A nanobody against a UPF0033 domain-containing protein from Cycloclasticus

A leucine projected from a helix in the middle of this site, with an aspartate next to it and a valine, a second aspartate and a lysine further along. The site belonged to a UPF0033 domain-containing protein from Cycloclasticus, and the binder was a 116-residue nanobody.

Target sequence: MKYDITLDAKGLNCPLPLLRLKQQLQKSSPGDIIKMLATDPASHLDVGVFIDKSNHQMLRHERDDDIQCFYIKVAD

Starting nanobody: QLQLVESGGGLVQAGGSMRLSCAASGTIDDYIVGWHRQAPGKQRELVAKIYREYAYYDDSVKGRFTISRDNTKNTVYLQMNSLKVEDTAVYYCAAGPSPMLEFDYWGQGTQVTVSS

This is the structural model for those sequences.
């Protein structure tokens, strides 16, 4: 999937993956697509909750082995 | 304030099944609801949590336990299959609005005892 920014949060545990995502979103432009990588097993739920309560959009979630990949579109 | 009441605990033989219920006094649609357990002399541990269609399970219960919810009853369930003696604990339902914060609301707990 096409994306503009890579956010590598592999090896980080809660709450660090979400903190990194919040920081990246604040310095990203509307319409940017962030590819976030995470290995914390709770990340699907945690990122899902965060994005659902925001104006941003979860475009896709994929899992390859123990690595999760989230594609997030930055809100206008 | 949101009230949570657990039910469904009891005595069960190893290998058996049991379903716990957590009834909420109001809507829980925007809450993360978690099941925790505490065995005697041990720290309380997260077993599973659910937010809408998202679910997370601790590795010790993955494949054996299923968390689900019924939006029409404001109730969250924990289906426990293939129970083991080490699953013996008081099980607590908890709810909170954020994955970055501690759970705000806790139930009274329900005892689950798995006999060999």
């Amino acid at each position: 999937m096409k994306y503009d920014i890579t956010l590598d949060a592999k090896g980080l545990n809660c709450p660090l993956p979400l903190l990194r995502l919040k920081q990246q979103l604040q310095k990203s432009s509307p319409g940017d697509i962030i590819k976030m990588l995470a290995t914390d097993p709770a990340s699907h739920l945690d990122v899902g909750v965060f994005i659902d309560k925001s104006n941003h959009q979860m475009l896709r979630h994929e899992r390859d082995d123990d690595i999760q990949c989230f594609y997030i579109k930055v809100a206008d | 304030q949101l009230q949570l009441v657990e039910s469904g605990g009891g005595l069960v033989q190893a290998g058996g099944s049991m379903r716990l219920s957590c009834a909420a006094s109001g809507t829980i649609d925007d809450y993360i609801v978690g099941w925790h357990r505490q065995a005697p002399g041990k720290q309380r541990e997260l077993v599973a949590k659910i937010y809408r269609e998202y679910a997370y399970y601790d590795d010790s219960v993955k494949g054996r336990f299923t968390i689900s919810r019924d939006n029409t009853k404001n109730t969250v369930y924990l289906q426990m299959n293939s129970l083991k003696v080490e699953d013996t604990a008081v099980y607590y339902c908890a709810a909170g609005p954020s994955p970055m914060l501690e759970f705000d609301y806790w139930g009274q707990g329900t005892q689950v005892t798995v006999s060999s």

Residues are numbered sequentially along each chain, without an antibody scheme. All structures and binding changes came from a structure prediction model, and none was measured.

At the start, binder K49, Y51 and Y54, all in CDR2, gathered around that leucine, target L45. Binder K49 and R52 formed salt bridges with target D46 and D52 respectively, while binder Y56 covered target P41 and A42. In CDR1, I32 rested on target V49, and in CDR3, P99 and M100 reached target L18 and its surroundings. The backbones of binder D30 and P97 hydrogen-bonded to target K53. Each trial mutated the best design so far, called the parent.

Trial 1. Carrying R to Y at position 52, the binder was predicted to be severely impaired relative to the parent. The CDR2 arginine had paired with target D52, and without it the model could not place the binder reliably. Tyrosine has no positive charge to offer a carboxylate, so the lost pairing was the likely cause. The parent was kept.

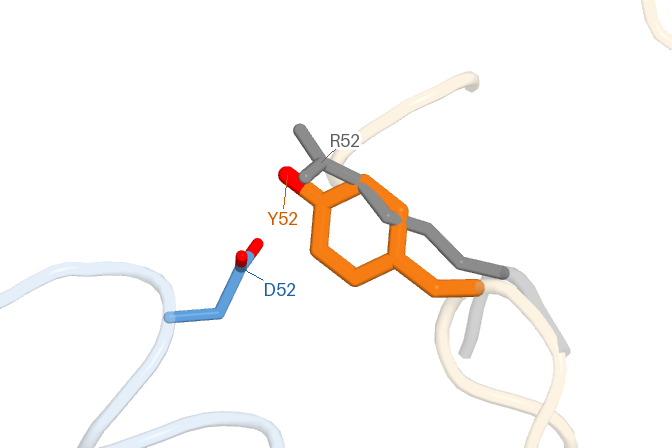
R to Y at position 52, laid onto the parent's pose, with the old side chain gray, the new one orange and target D52 blue. The close-ups each come from a single predicted structure, whose polar contacts are dashed; only those that persist from model to model count as bonds in the text.

Trial 2. Y to Q at position 51 greatly destabilized the modelled complex and was dropped. The tyrosine had lain across target L45, V49, D52 and K53, with a hydrogen bond to D52. The variant had no trustworthy binding mode. Glutamine can form hydrogen bonds too, but probably could not replace a broad ring spanning successive turns of the helix.

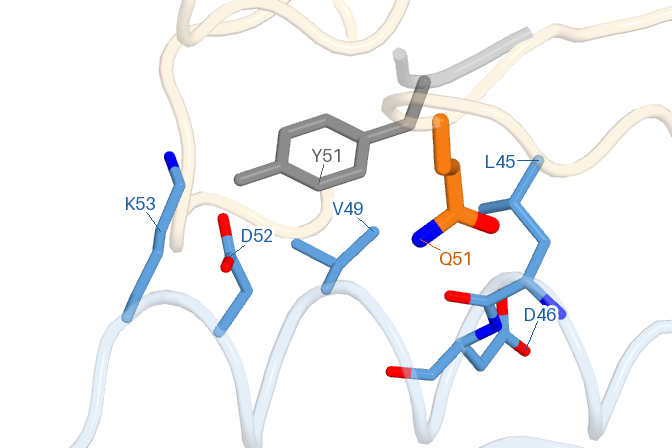
Y to Q at position 51, laid onto the parent's pose, with target L45, D46, V49, D52 and K53.

Trial 3. Predicted affinity after Y to H at position 51 and P to L at position 99 stood far below that of the parent, which stayed. Histidine put a smaller, more polar ring at the centre of the interface, while leucine replaced a rigid CDR3 proline that had sat against target L18, D46 and V49. No dependable arrangement emerged, and either mutation could have been responsible.

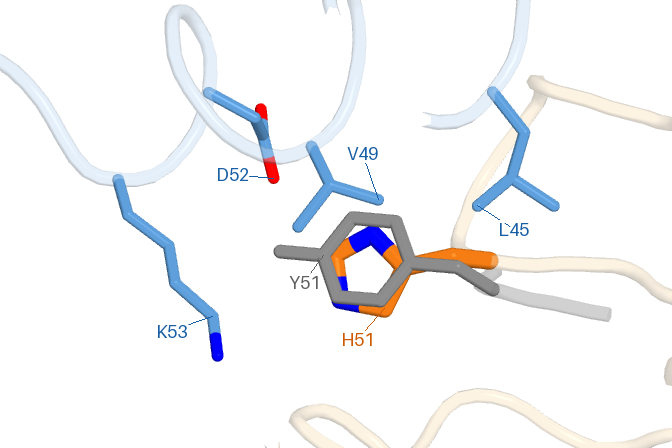
Y to H at position 51, with target L45, V49, D52 and K53.

Trial 4. With Y to D at position 56, the computed grip on the target loosened drastically. The ring had covered target P41 and A42, where a loop runs into the helix, and the variant could not be docked with any certainty. A short, charged aspartate was presumably a poor partner for those small nonpolar residues. The tyrosine stayed.

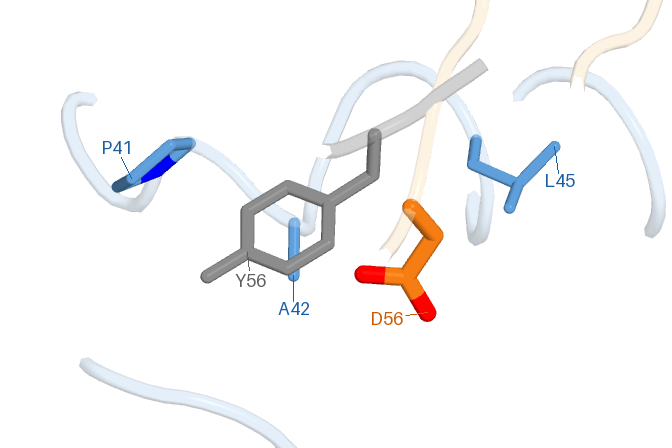
Y to D at position 56, with target P41, A42 and L45.

Trial 5. K to L at position 49 with R to K at position 52 produced much looser predicted binding, and the pair was discarded. Binder K49 had laid its hydrocarbon stem on target L45 and its charge against target D46, and leucine could imitate only the stem. Lysine at 52 conserved the charge that had met target D52. The placement was too uncertain to reveal new contacts, and this trial could not separate the mutations.

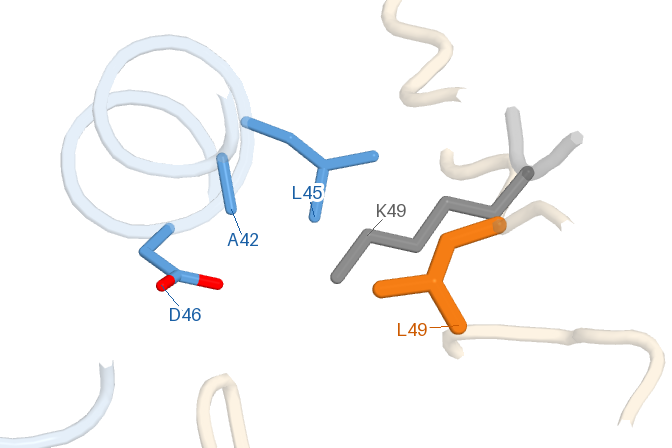
K to L at position 49, with target A42, L45 and D46.

Trial 6. A to T at position 55 with P to E at position 97 appeared to boost binding in the model, and both entered the parent. Threonine only grazed target L45, as alanine had, and glutamate kept proline's backbone hydrogen bond to target K53. These contacts did not explain the gain. Removing a proline may have let CDR3 settle more comfortably, but neither mutation was tested alone.

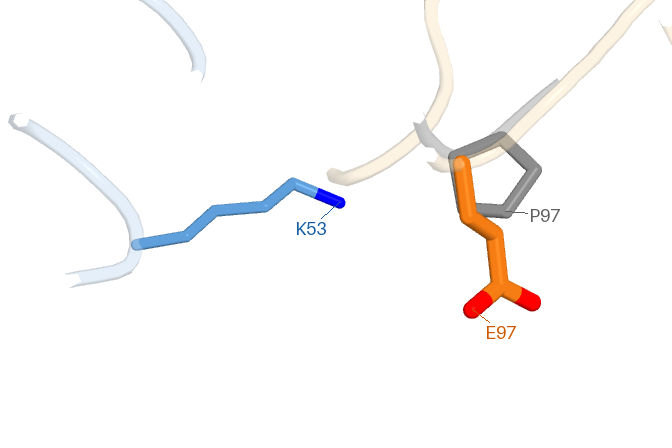
P to E at position 97, with target K53.

Trial 7. Carrying K to M at position 49 and Y to N at position 54, the binder was expected to bind far more weakly than the parent, so neither was kept. Methionine could not form the salt bridge to target D46, and asparagine offered much less surface than the ring that had covered target H44, L45 and G48. Either loss might explain why the model found no convincing complex.

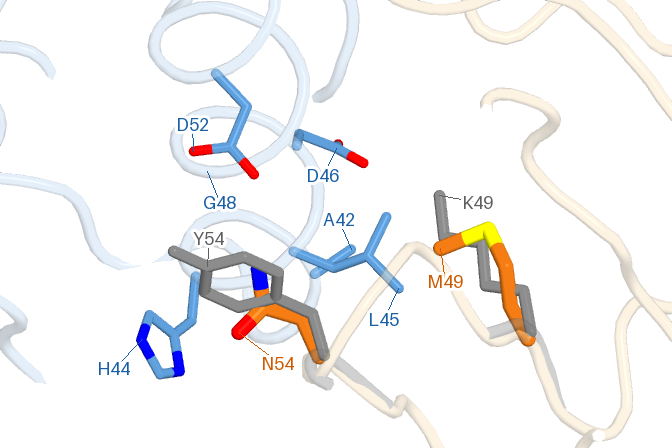
K to M at position 49 and Y to N at position 54, laid onto the parent's pose, with target residues including H44, L45, D46 and G48.

Trial 8. R to K at position 52, this time alone, stabilized the predicted complex and was carried forward. Lysine made the same salt bridge to target D52 as arginine, so the contacts gave no reason for the preference, though its more compact tip may have fitted better. The result also cast suspicion on the loss of binder K49 in trial 5, although the parent had changed since then.

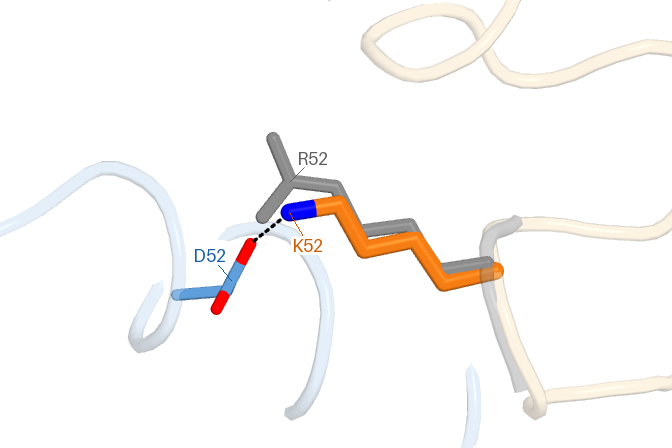
R to K at position 52, with target D52.

Trial 9. Computed affinity after K to G at position 49 and I to V at position 50 stood below the parent's, and both were dropped. Glycine lost the bridge to target D46 and only brushed target L45, while position 50 remained marginal. Elsewhere, binder I32 gained contact with target L45, binder K52 pressed against target D52, and the backbone of binder T55 hydrogen-bonded to target H44. Binder P99 and M100, however, let go of target D46 and L18 respectively. The gains apparently did not cover the losses.

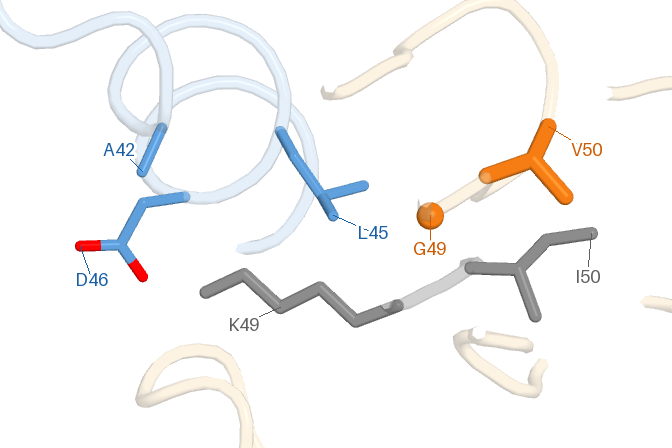
K to G at position 49 and I to V at position 50, with target A42, L45 and D46.

Trial 10. With E to K at position 53, the modelled grip neither tightened nor loosened. Although this binder position sat between interface residues of CDR2, neither side chain engaged the target consistently, which probably explains why even a charge reversal was tolerated. The parent kept its glutamate.

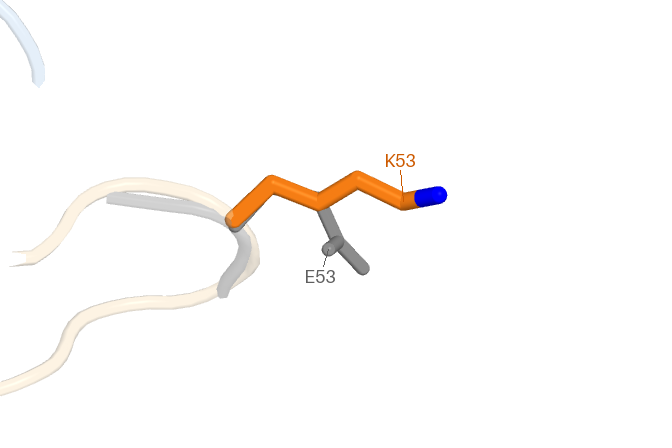
E to K at position 53, with no target residue near enough to draw.

Trial 11. Y to M at position 54 with T to S at position 55 produced looser predicted binding, leaving the parent in place. Methionine still met target H44, L45 and G48, and serine skimmed L45 as threonine had, but the backbone hydrogen bond from binder E97 to target K53 disappeared. A flexible chain may have seated the binder less well than a flat ring, though the serine could also have contributed.

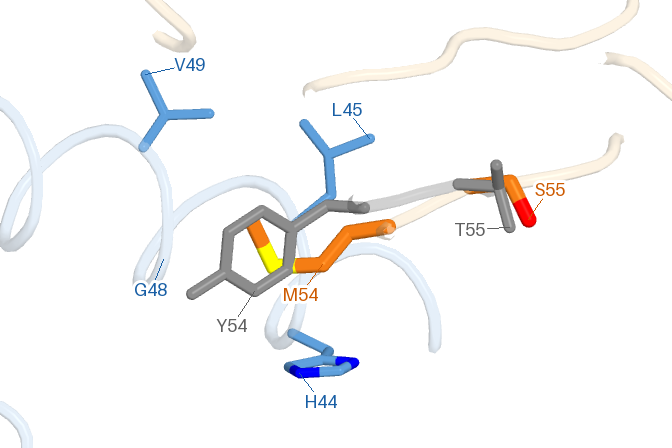
Y to M at position 54 and T to S at position 55, with target H44, L45, G48 and V49.

Trial 12. G to I at position 96 appeared to compromise binding in the model and was not kept. Neither residue at this CDR3 position made lasting contact with the target, and the only change elsewhere was that binder I32 now reached target L45. The contacts did not account for the decline.

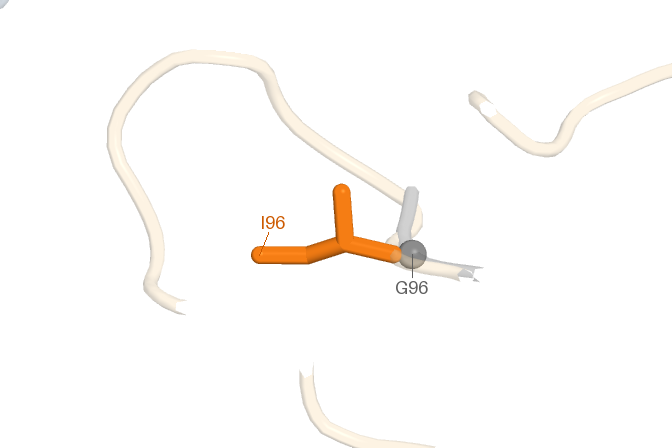
G to I at position 96, with no target residue near enough to draw.

Trial 13. Carrying M to Y at position 100, the binder was impaired in predicted binding, and methionine stayed. In the parent it had nestled against target L18 and L19. Tyrosine held on to L18 but traded L19 for contact and a hydrogen bond with target K22. A pliable nonpolar chain seemed to suit the leucine pair better, despite the added polar bond.

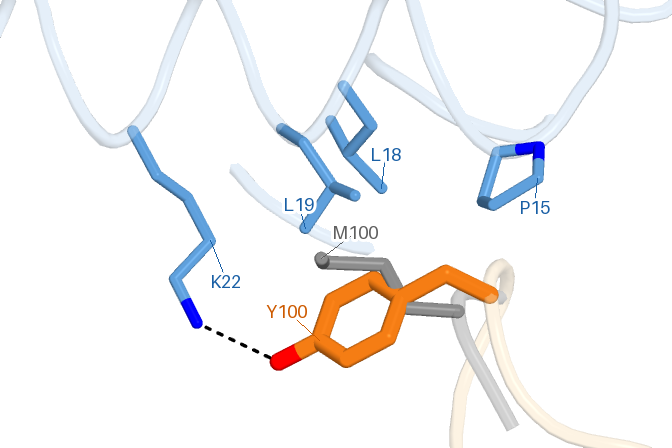
M to Y at position 100, with target P15, L18, L19 and K22.

Trial 14. D to I at position 30 with K to N at position 52 strongly destabilized the computed complex, and neither was retained. Isoleucine preserved the backbone hydrogen bond to target K53, but asparagine lost the salt bridge and scarcely reached target D52. Binder K62 also came near the like charge of target R63. The lost bridge was the likeliest cause, in keeping with trial 1, though it was not isolated here.

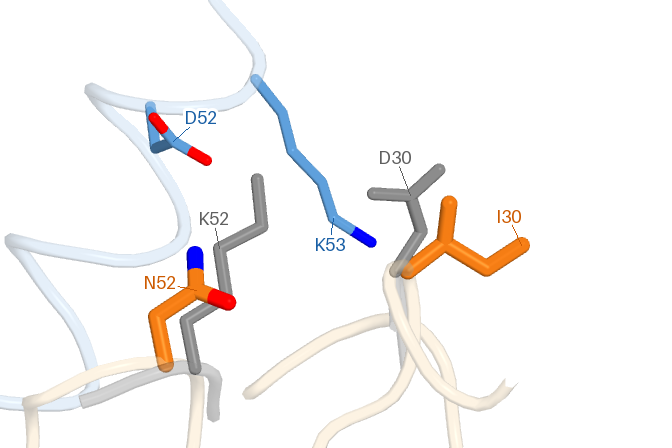
D to I at position 30 and K to N at position 52, with target D52 and K53.

Trial 15. Predicted affinity after G to V at position 96 stood above the parent's, and the valine was carried forward. Like glycine, it made no persistent target contact. Binder I32 gained target L45, but it had also done so in trial 12, so that alone was no explanation. Perhaps a small branched residue steadied CDR3 in a space too tight for isoleucine's extra carbon.

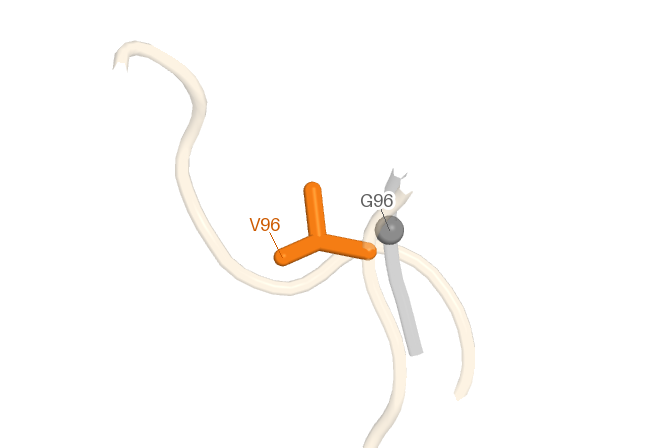
G to V at position 96, with no target residue near enough to draw.

Trial 16. With I to L at position 32 and E to P at position 97, the modelled grip loosened sharply, and the parent stood. Leucine kept target L45 but lost target V49, and binder Y51 came away from L45. Proline retained the backbone hydrogen bond to target K53. Shifting the side-chain branch at 32 may have disturbed the central packing, but the proline also undid part of trial 6, so both remained suspects.

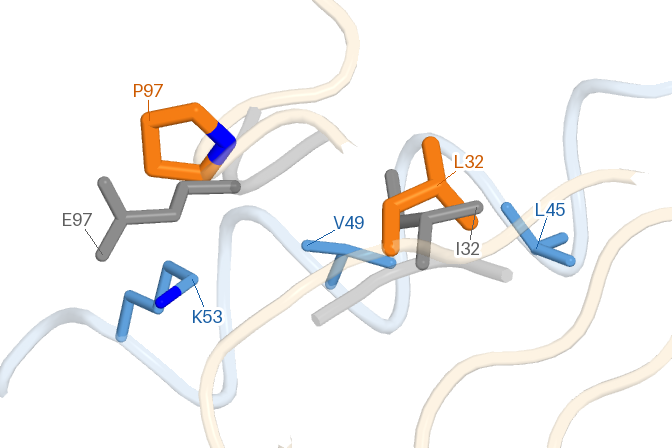
I to L at position 32 and E to P at position 97, with target L45, V49 and K53.

Trial 17. Y to M at position 51 with M to Y at position 100 produced far looser computed binding and was set aside. The variant gave up the ring that had spanned target L45, V49, D52 and K53, along with the methionine then touching target L18, L19 and K22. Its position on the target was unresolved. Trials 2 and 13 suggested that both mutations carried a cost.

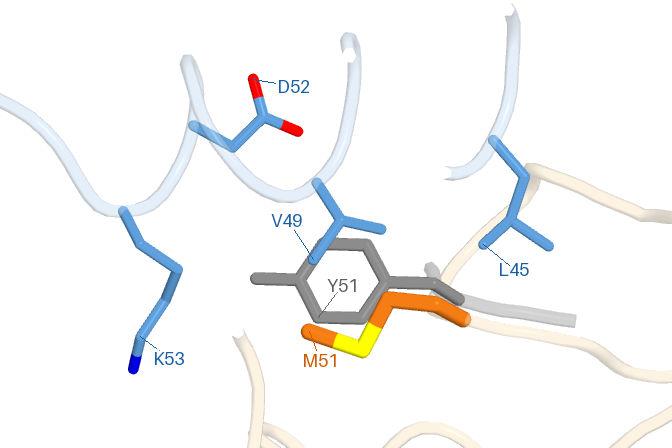
Y to M at position 51, with target L45, V49, D52 and K53.

Trial 18. E to W at position 97 with D to E at position 104 appeared to boost predicted binding, and both were kept. Tryptophan maintained the backbone hydrogen bond to target K53 and also lay against that residue, as aromatic rings often do with lysine. Binder position 104 had no regular target contact before or after. The new packing was the more plausible source of the gain, but no variant separated the two.

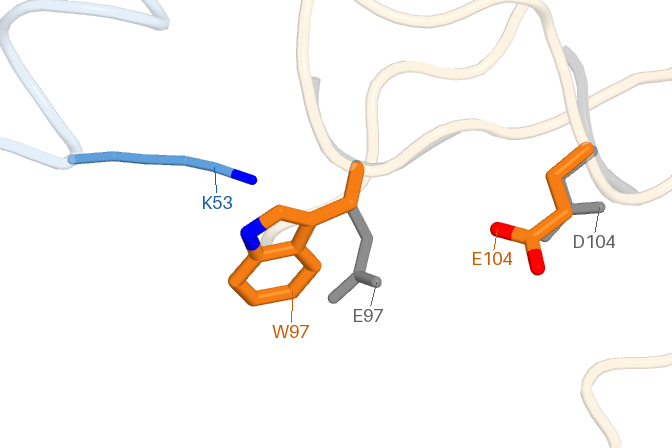
E to W at position 97 and D to E at position 104, with target K53.

The best design was the product of trial 18, with a confidently modelled interface and predicted binding far above that of the start. It carried R to K at position 52, A to T at position 55, G to V at position 96, P to W at position 97 (by way of E) and D to E at position 104.

Final nanobody: QLQLVESGGGLVQAGGSMRLSCAASGTIDDYIVGWHRQAPGKQRELVAKIYKEYTYYDDSVKGRFTISRDNTKNTVYLQMNSLKVEDTAVYYCAAVWSPMLEFEYWGQGTQVTVSS

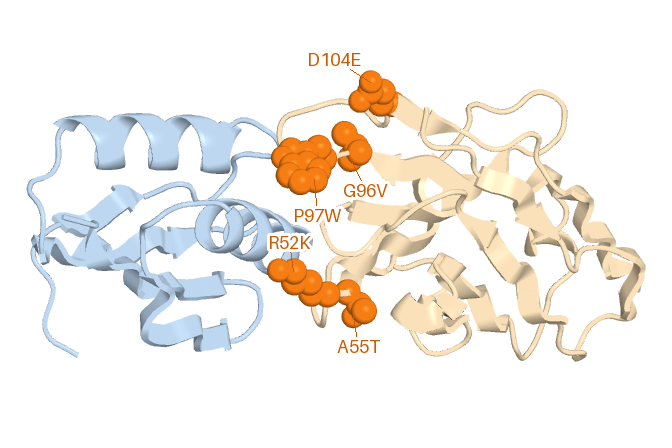
The whole final complex, with the target pale blue, the binder pale orange and the side chains that differ from the start as orange spheres.

The predictions favored a binder that covered the target helix with aromatic rings and met its aspartates with positive charges. In CDR2, that meant Y51 across target L45, V49, D52 and K53, Y54 over target H44, L45 and G48, and Y56 on target P41 and A42. Binder K49 paired with target D46, and binder K52, preferred to arginine, with target D52. The evidence was cleanest at binder positions 51, 52 and 56, since 49 and 54 changed only alongside other mutations.

Around that core, the favored designs kept nonpolar side chains: binder I32 on target L45 and V49, binder P99 on target L18, D46 and V49, and binder M100 on target L18 and L19, joined in the final model by target F50. Target K53 was held by the backbone at binder positions 30 and 97, with tryptophan at 97 probably adding useful packing. At binder position 96, valine was preferred to both glycine and isoleucine. The predictions argued against replacing the interface tyrosines with smaller or more flexible residues, neutralizing binder position 49 or 52, or trading the methionine at 100 for tyrosine.